# Fitting a nanobody to Flexistipes Hfq

This site on the RNA-binding protein Hfq from Flexistipes posed a mixed chemical problem. Hydrophobic side chains from a helix and a strand lay between a lysine-rich N-terminal segment and an acidic tail, so a binder had to cover greasy surface while accommodating charges and polar backbone. All structures and binding outcomes here were computed, and none was measured experimentally.

Target sequence: MGKKVNIQDVFLNYVRKKRITVAVYLINGVKLEGVVKGFDNFVIIIKDDSQKMIYKHAISTITPSVEIEDIEIE

Starting nanobody: EVQLVESGGGLVQAGGFLRLSCELRGSIDNDIMTAWFRQAPGKEREFVAGMGTFSIIREFVKGRFTISRDNAKSTVYLQMSSLKPEDTAIYFCARLGPGGETLDPSDFAYWGRGTQVTVSS

Folding the sequences together gives this model.
Amino acid sequence: MGKKVNIQDVFLNYVRKKRITVAVYLINGVKLEGVVKGFDNFVIIIKDDSQKMIYKHAISTITPSVEIEDIEIE
Amino acid sequence: EVQLVESGGGLVQAGGFLRLSCELRGSIDNDIMTAWFRQAPGKEREFVAGMGTFSIIREFVKGRFTISRDNAKSTVYLQMSSLKPEDTAIYFCARLGPGGETLDPSDFAYWGRGTQVTVSS
Repeated sequence: MGKKVNIQDVFLNYVRKKRITVAVYLINGVKLEGVVKGFDNFVIIIKDDSQKMIYKHAISTITPSVEIEDIEIE
Repeated sequence: EVQLVESGGGLVQAGGFLRLSCELRGSIDNDIMTAWFRQAPGKEREFVAGMGTFSIIREFVKGRFTISRDNAKSTVYLQMSSLKPEDTAIYFCARLGPGGETLDPSDFAYWGRGTQVTVSS
């Protein structure tokens, strides 16, 4: 494989596939919650009542609603 | 700065068990990933499992290998079971470097000397 495995992508894929709700804390102090629906190198899409596209550069922390001890790589 | 010391390698028959230990010495931040890589003869180093804020396990060892940590001993363990001859390699403990974002060996700044695991058929 020519692509490196990105640690952020592994985490985001895991919570997306398991439909684990995450809290996304923005650098301006705003907290958003939802299930990750998709992402790329620049944005994350989450959904609660509505879909939101969040630019990754605006994020300080992403916290899953349940502790994650183990993540598989396909 | 961190120093990594592996131990626990050896010769074992197929189906056997080994527990590898990686002792971390120096400034320890448990949120920074400490990982096990392996290198078979003639092959590149490949990620096996890592532990930091969360743990990551490669599919080819899922169900057979378990990564764990004892914070009191500053030690990360790789519990290996159902060993196969294909698992024969030098196993290295490594720690993710500043700015590291991938599981590629080039993103890991601190490495142990490695411990040999040999699985006979």

Numbering runs sequentially along each chain rather than by an antibody scheme. Every mutation was in the nanobody, and each mutant was compared with the parent, meaning the best design up to that point.

## CDR2 at the acidic tail

R58K was predicted to stabilize the complex. In the binder's CDR2, Arg58 had rested against target Ile73. Lys58 kept that contact, reached target Glu74 and hydrogen-bonded to its backbone, so lysine may have fitted the end of the chain better at the same charge.

Nearby, binder Phe54 gained contact with target Ile7, and binder Glu59 with target Glu72. Binder Ser55 traded its hydrogen bonds to the backbone of target Glu69 and Asp70 for packing against Asp70, which binder Ile57 stopped touching. This mutant became the parent.

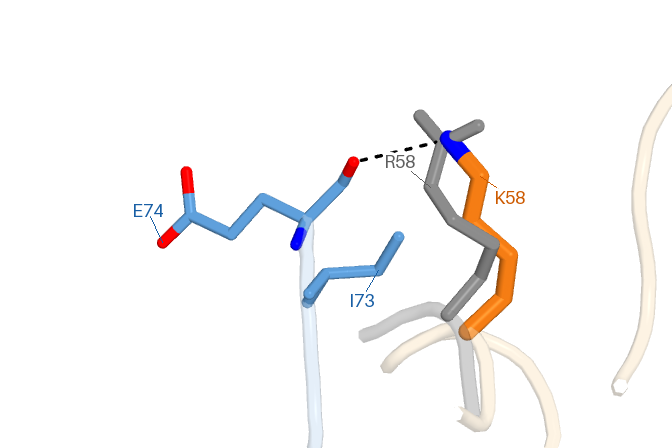
R58K beside target Ile73 and Glu74, with the old side chain in gray, the new one in orange and target residues in blue. These views use one predicted model apiece and draw its polar contacts as dashes; the discussion ignores those that don't recur across predictions.

## CDR3 along the N-terminal segment

The binder was next altered by E101R, and its modelled grip loosened greatly. Binder Glu101 had made a backbone-to-backbone hydrogen bond with target Ile7. Arg101 bonded to the backbone of target Asn6 instead and formed a salt bridge with target Asp9, and the pose shifted. The new charge pair apparently could not compensate for losing the original alignment.

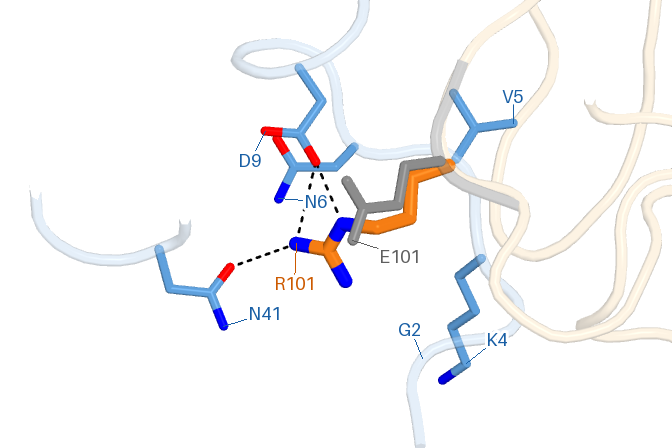
E101R with the old binder laid onto the new pose, near target Lys4, Val5, Asn6 and Asp9.

With L103W, the computed complex seemed far more loosely bound. Binder Leu103 had paired its backbone with target Val5 and packed against Val5 and Ile7. Tryptophan also reached target Asn6, Val10 and Ile73, but the backbone bond disappeared. Binder Phe54 lost target Ile68 and binder Thr102 lost target Val5, although binder Met33 gained target Ile7. The bulky ring probably bought its wider reach by displacing the loop.

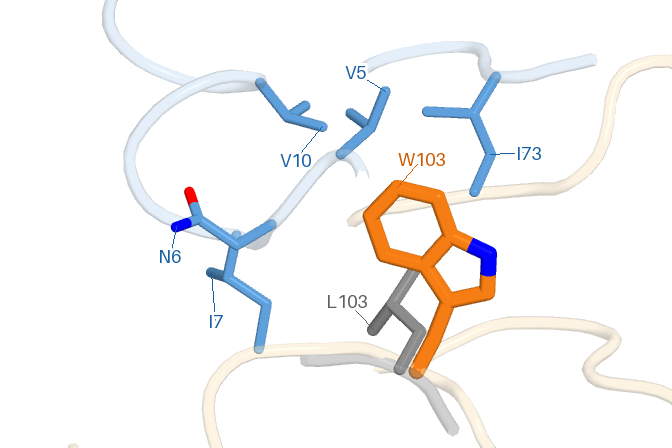
L103W among target Val5, Asn6, Ile7, Val10 and Ile73.

As for E101F, predicted binding worsened sharply. Where binder Glu101 had paired with the backbone of target Ile7, this mutant could not be placed reliably, leaving no new contacts to interpret. Together with E101R, it suggested that a side chain can matter even when the residue binds through its backbone, perhaps by influencing the loop's shape.

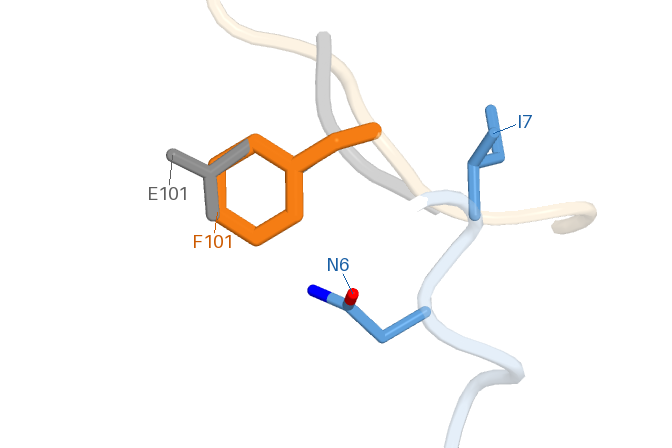
E101F laid onto the parent's pose, beside target Asn6 and Ile7.

## The CDR2 strand and the edge of CDR3

With S55N, I56L, E59D and S106V together, the binder was expected to bind less tightly. Binder Asn55 added a hydrogen bond to target Asp70. Binder Asp59 kept its backbone bond with target Ile73, and its charge stayed near target Glu72 but was no longer close to that of Glu74. Binder position 106 only grazed target Lys4 either way.

Binder Ile56 had touched target Val10 and Ile73, whereas Leu56 touched Ile71 and Ile73. Giving up the helix contact was a plausible cost, but no mutation in this set was tested alone.

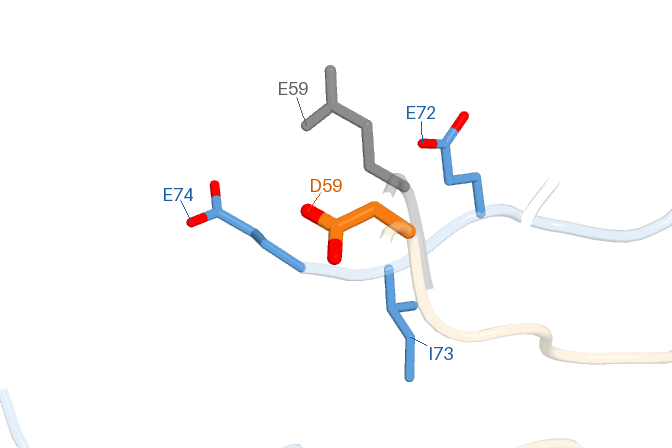
E59D alongside target Glu72, Ile73 and Glu74.

## The base of CDR3 against the helix

Here L96G lowered predicted binding severely. Binder Leu96 had leaned on Ile7 in the target's helix, and the glycine mutant had no dependable pose. Removing the side chain presumably sacrificed hydrophobic cover and may also have made CDR3 floppier.

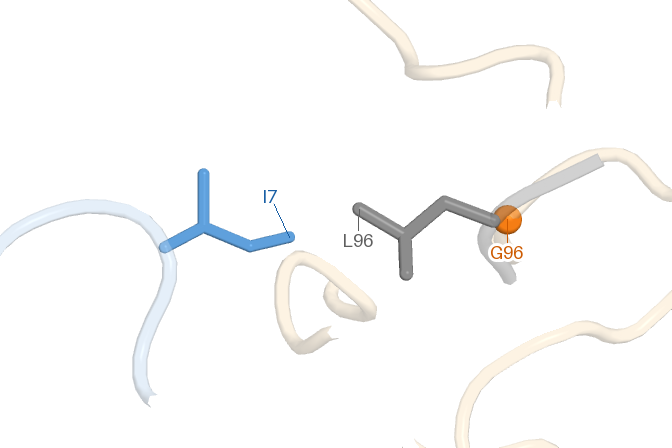
L96G laid onto the parent's pose, next to target Ile7.

L96W was computed to destabilize the complex greatly. Binder Trp96 touched target Ile7 just as leucine had, so the contacts did not explain the loss. Read alongside glycine, it suggested a space suited to a medium-sized hydrophobic side chain.

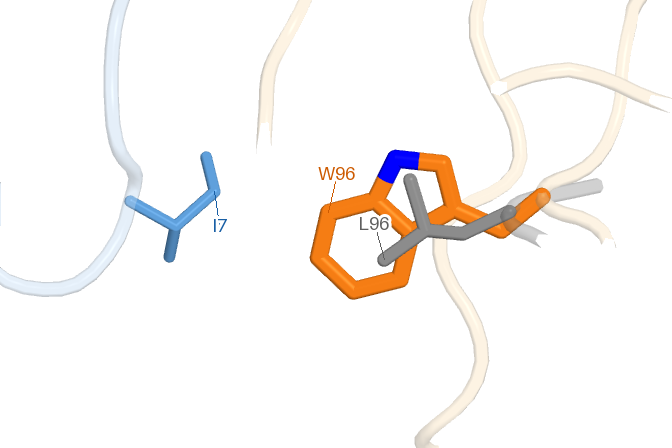
L96W next to target Ile7.

## CDR1 and the start of CDR2

Changing the binder by D29N, D31A, T53A and S55T tightened its predicted grip. Binder positions 29 and 31 in CDR1 and 53 in CDR2 had no persistent target contact before or after. Binder Thr55, like serine, lay against target Asp70 and paired with the backbone of target Ile71.

The contacts therefore offered no explanation. Removing aspartates may have eased long-range repulsion from the acidic tail, and threonine's branched side chain may have favored a strand shape, but neither idea was isolated. All four mutations joined R58K in the new parent.

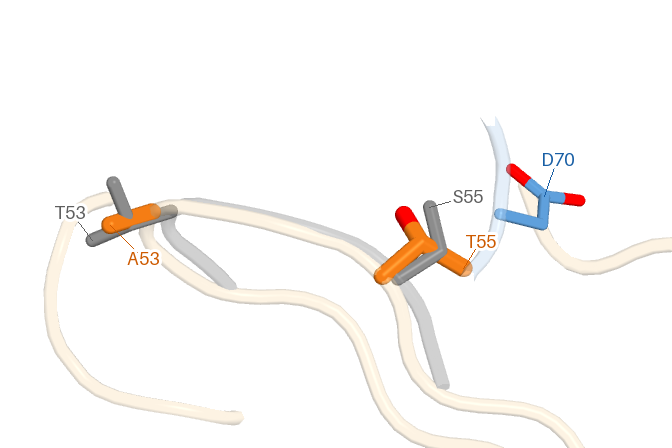
S55T and T53A, with target Asp70.

## CDR3 from the N-terminal loop to the helix

With D104T, the modelled complex seemed about as tightly bound as before. Binder Asp104 had packed against target Lys4, which threonine only brushed. An acid beside a lysine can look important, but this pair had shown no salt bridge and apparently contributed little. The parent kept aspartate.

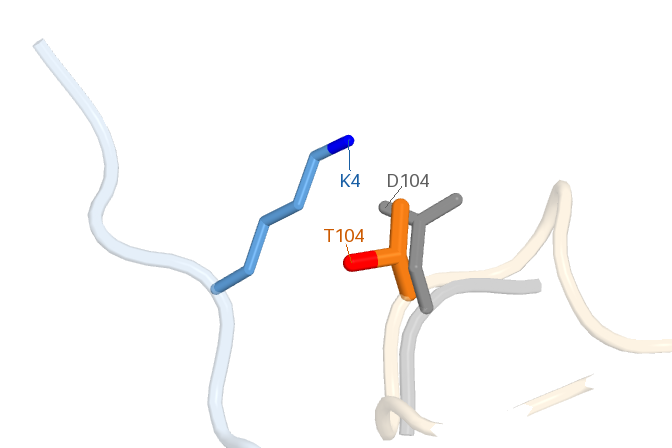
D104T beside target Lys4.

When L96W was tried on the new parent, predicted binding became far worse. Tryptophan again preserved leucine's contact with target Ile7, while binder Ile56 gained contact with that same residue and binder Thr102 with target Asn6. These additions did not account for the result, but the same outcome in both backgrounds pointed to a poor fit for the large ring.

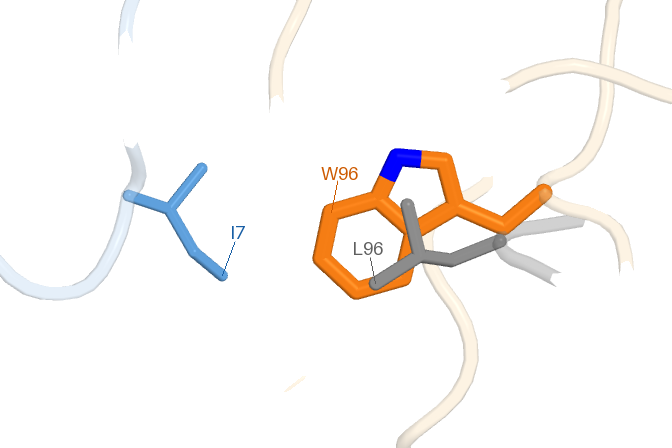
L96W in the updated parent, with target Ile7.

With T102S, the binder was expected to bind about as tightly as the parent. Binder Thr102 had touched target Lys4 and Val5, and serine, a methyl group smaller, retained only Lys4. That extra packing seemed dispensable, though the mutation was not carried forward.

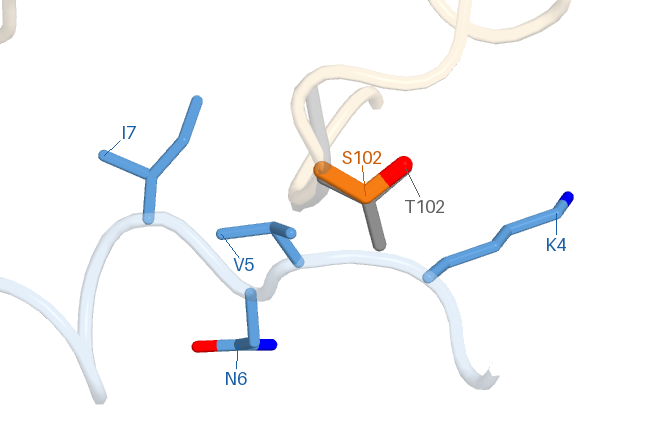
T102S along target Lys4, Val5, Asn6 and Ile7.

## The CDR2 backbone

Here I57P sharply lowered computed binding. The backbone of binder Ile57 had hydrogen-bonded to those of target Ile71 and Ile73, as neighboring strands do in a sheet. Pro57 kept the Ile73 bond and touched target Asp70 and Glu72, but lost the Ile71 bond. Binder Phe54 also lost target Ile68, while binder Thr102 gained target Asn6. Proline has no backbone NH to donate, which made broken strand pairing the likely cause.

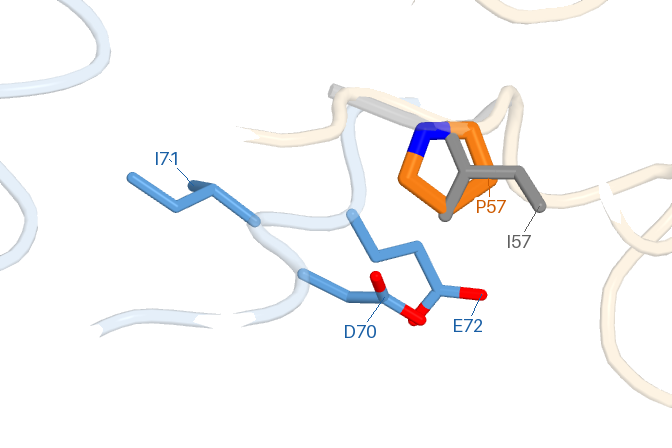
I57P opposite target Asp70, Ile71 and Glu72.

## Hydrophobic center and charged rim

The combination of F54N, L96I, T102Y and L103V was predicted to destabilize the complex severely. In the parent, binder Phe54 had nestled among target Ile7, Phe11, Ile68 and Ile71, while binder Leu96, Thr102 and Leu103 together covered target Lys4, Val5 and Ile7. The mutant gave no trustworthy arrangement. Putting a small polar amide in the aromatic ring's place was one likely problem, but the reshaped CDR3 side chains could equally have contributed.

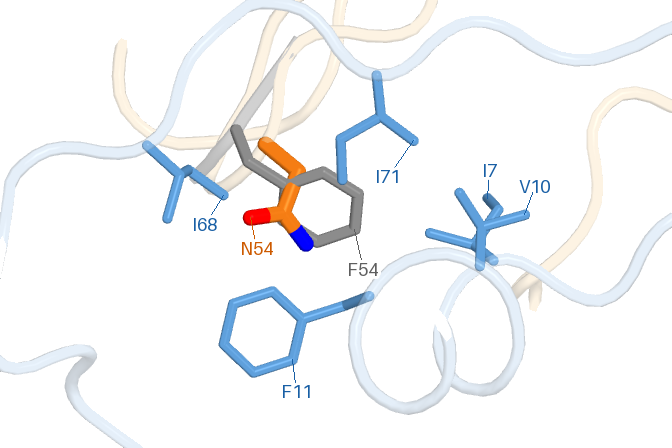
F54N laid onto the parent's pose, among target Ile7, Val10, Phe11, Ile68 and Ile71.

In the case of D104E, predicted binding held about level. Binder Glu104 lay against target Lys4 as aspartate had. Neither lengthening the acid nor, earlier, removing its charge made much difference, consistent with a tolerant rim position. The parent stayed as it was.

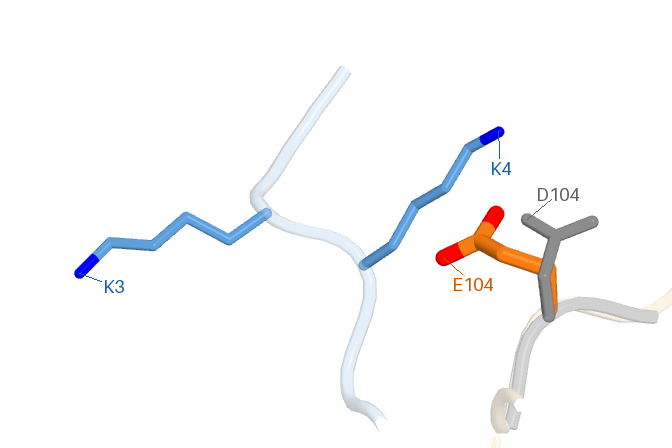
D104E near target Lys3 and Lys4.

With I56Y, I57V, L96Y and D104K, the binder was expected to bind far less tightly. Binder Ile56 had spanned target Val10 and Ile73, and binder Ile57 had paired with the target strand. In CDR3, Leu96 and Asp104 had met target Ile7 and Lys4, respectively. No reliable pose emerged for comparison. The tyrosines may have crowded the hydrophobic patch, echoing L96W, and the new lysine may have repelled target Lys4, but the effects could not be separated.

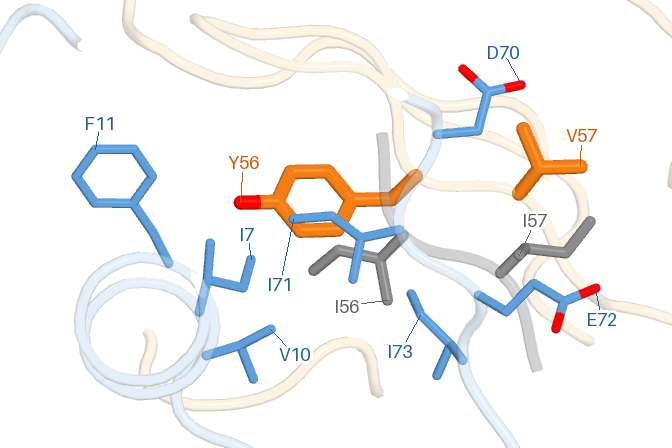
I56Y and I57V, with target Ile7, Val10, Phe11 and Asp70 through Ile73.

Here T55L, E59K, D104P and S106T together lowered predicted binding steeply. Binder Thr55 and Glu59 had made backbone bonds with target Ile71 and Ile73, respectively, while binder Asp104 and Ser106 had sat by target Lys4. On paper, E59K should have relieved repulsion from target Glu74, but the mutant's placement was too uncertain to show whether it did. Proline might have distorted CDR3, or the CDR2 mutations might have disturbed strand pairing, so this was no clean test of charge reversal.

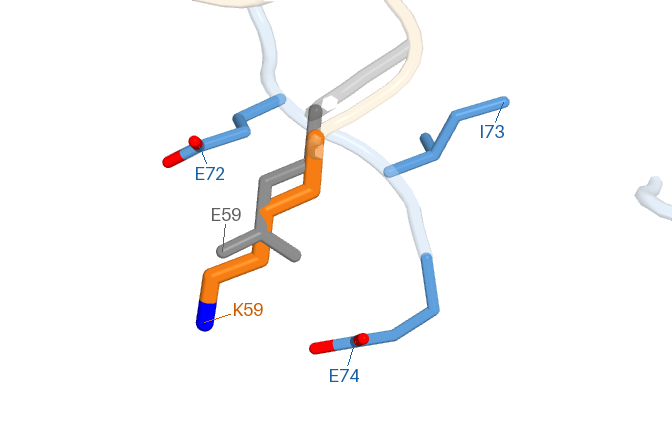
E59K with target Glu72, Ile73 and Glu74.

## What this Hfq surface wanted

The best design carried D29N, D31A, T53A, S55T and R58K. It was predicted to bind far better than the starting nanobody, with moderate confidence in the modelled interface.

Final nanobody: EVQLVESGGGLVQAGGFLRLSCELRGSINNAIMTAWFRQAPGKEREFVAGMGAFTIIKEFVKGRFTISRDNAKSTVYLQMSSLKPEDTAIYFCARLGPGGETLDPSDFAYWGRGTQVTVSS

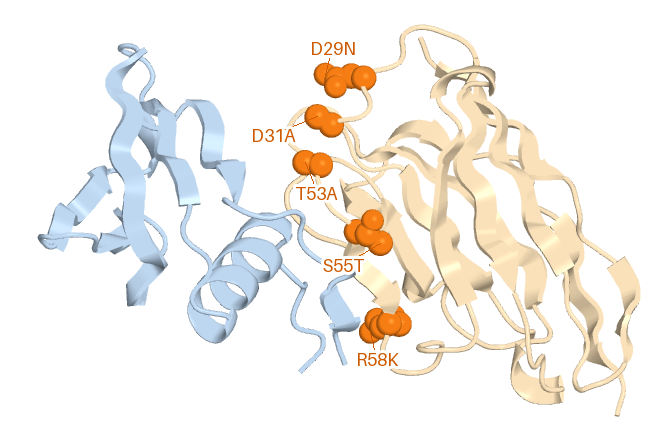
The whole final complex, with the target in pale blue, the binder in pale orange and side chains that differ from the start as orange spheres.

The predictions favored backbone pairing on both sides of the site. Binder positions 55, 57 and 59 ran along target Ile71 and Ile73, while binder Glu101 and Leu103 paired with target Ile7 and Val5. Between them, the best design covered the hydrophobic patch with an aromatic Phe54 and medium-sized aliphatic Ile56, Leu96 and Leu103. Single mutations supported keeping the leucines, whereas the case for Phe54 and Ile56 rested on contacts and combined mutants.

At the acidic tail, the predictions preferred lysine to arginine at binder position 58. The binder's framework added Phe47 against target Ile73 and a salt bridge from Lys62 to target Glu72, though neither was varied. D29N, D31A, T53A and S55T were favored as a group, and binder positions 102 and 104 tolerated modest changes.

The predictions argued against proline at binder position 57, glycine or tryptophan at 96, arginine or phenylalanine at 101, and tryptophan at 103. Where a mutant gave up its original backbone pairing, extra packing or a new salt bridge did not restore predicted binding.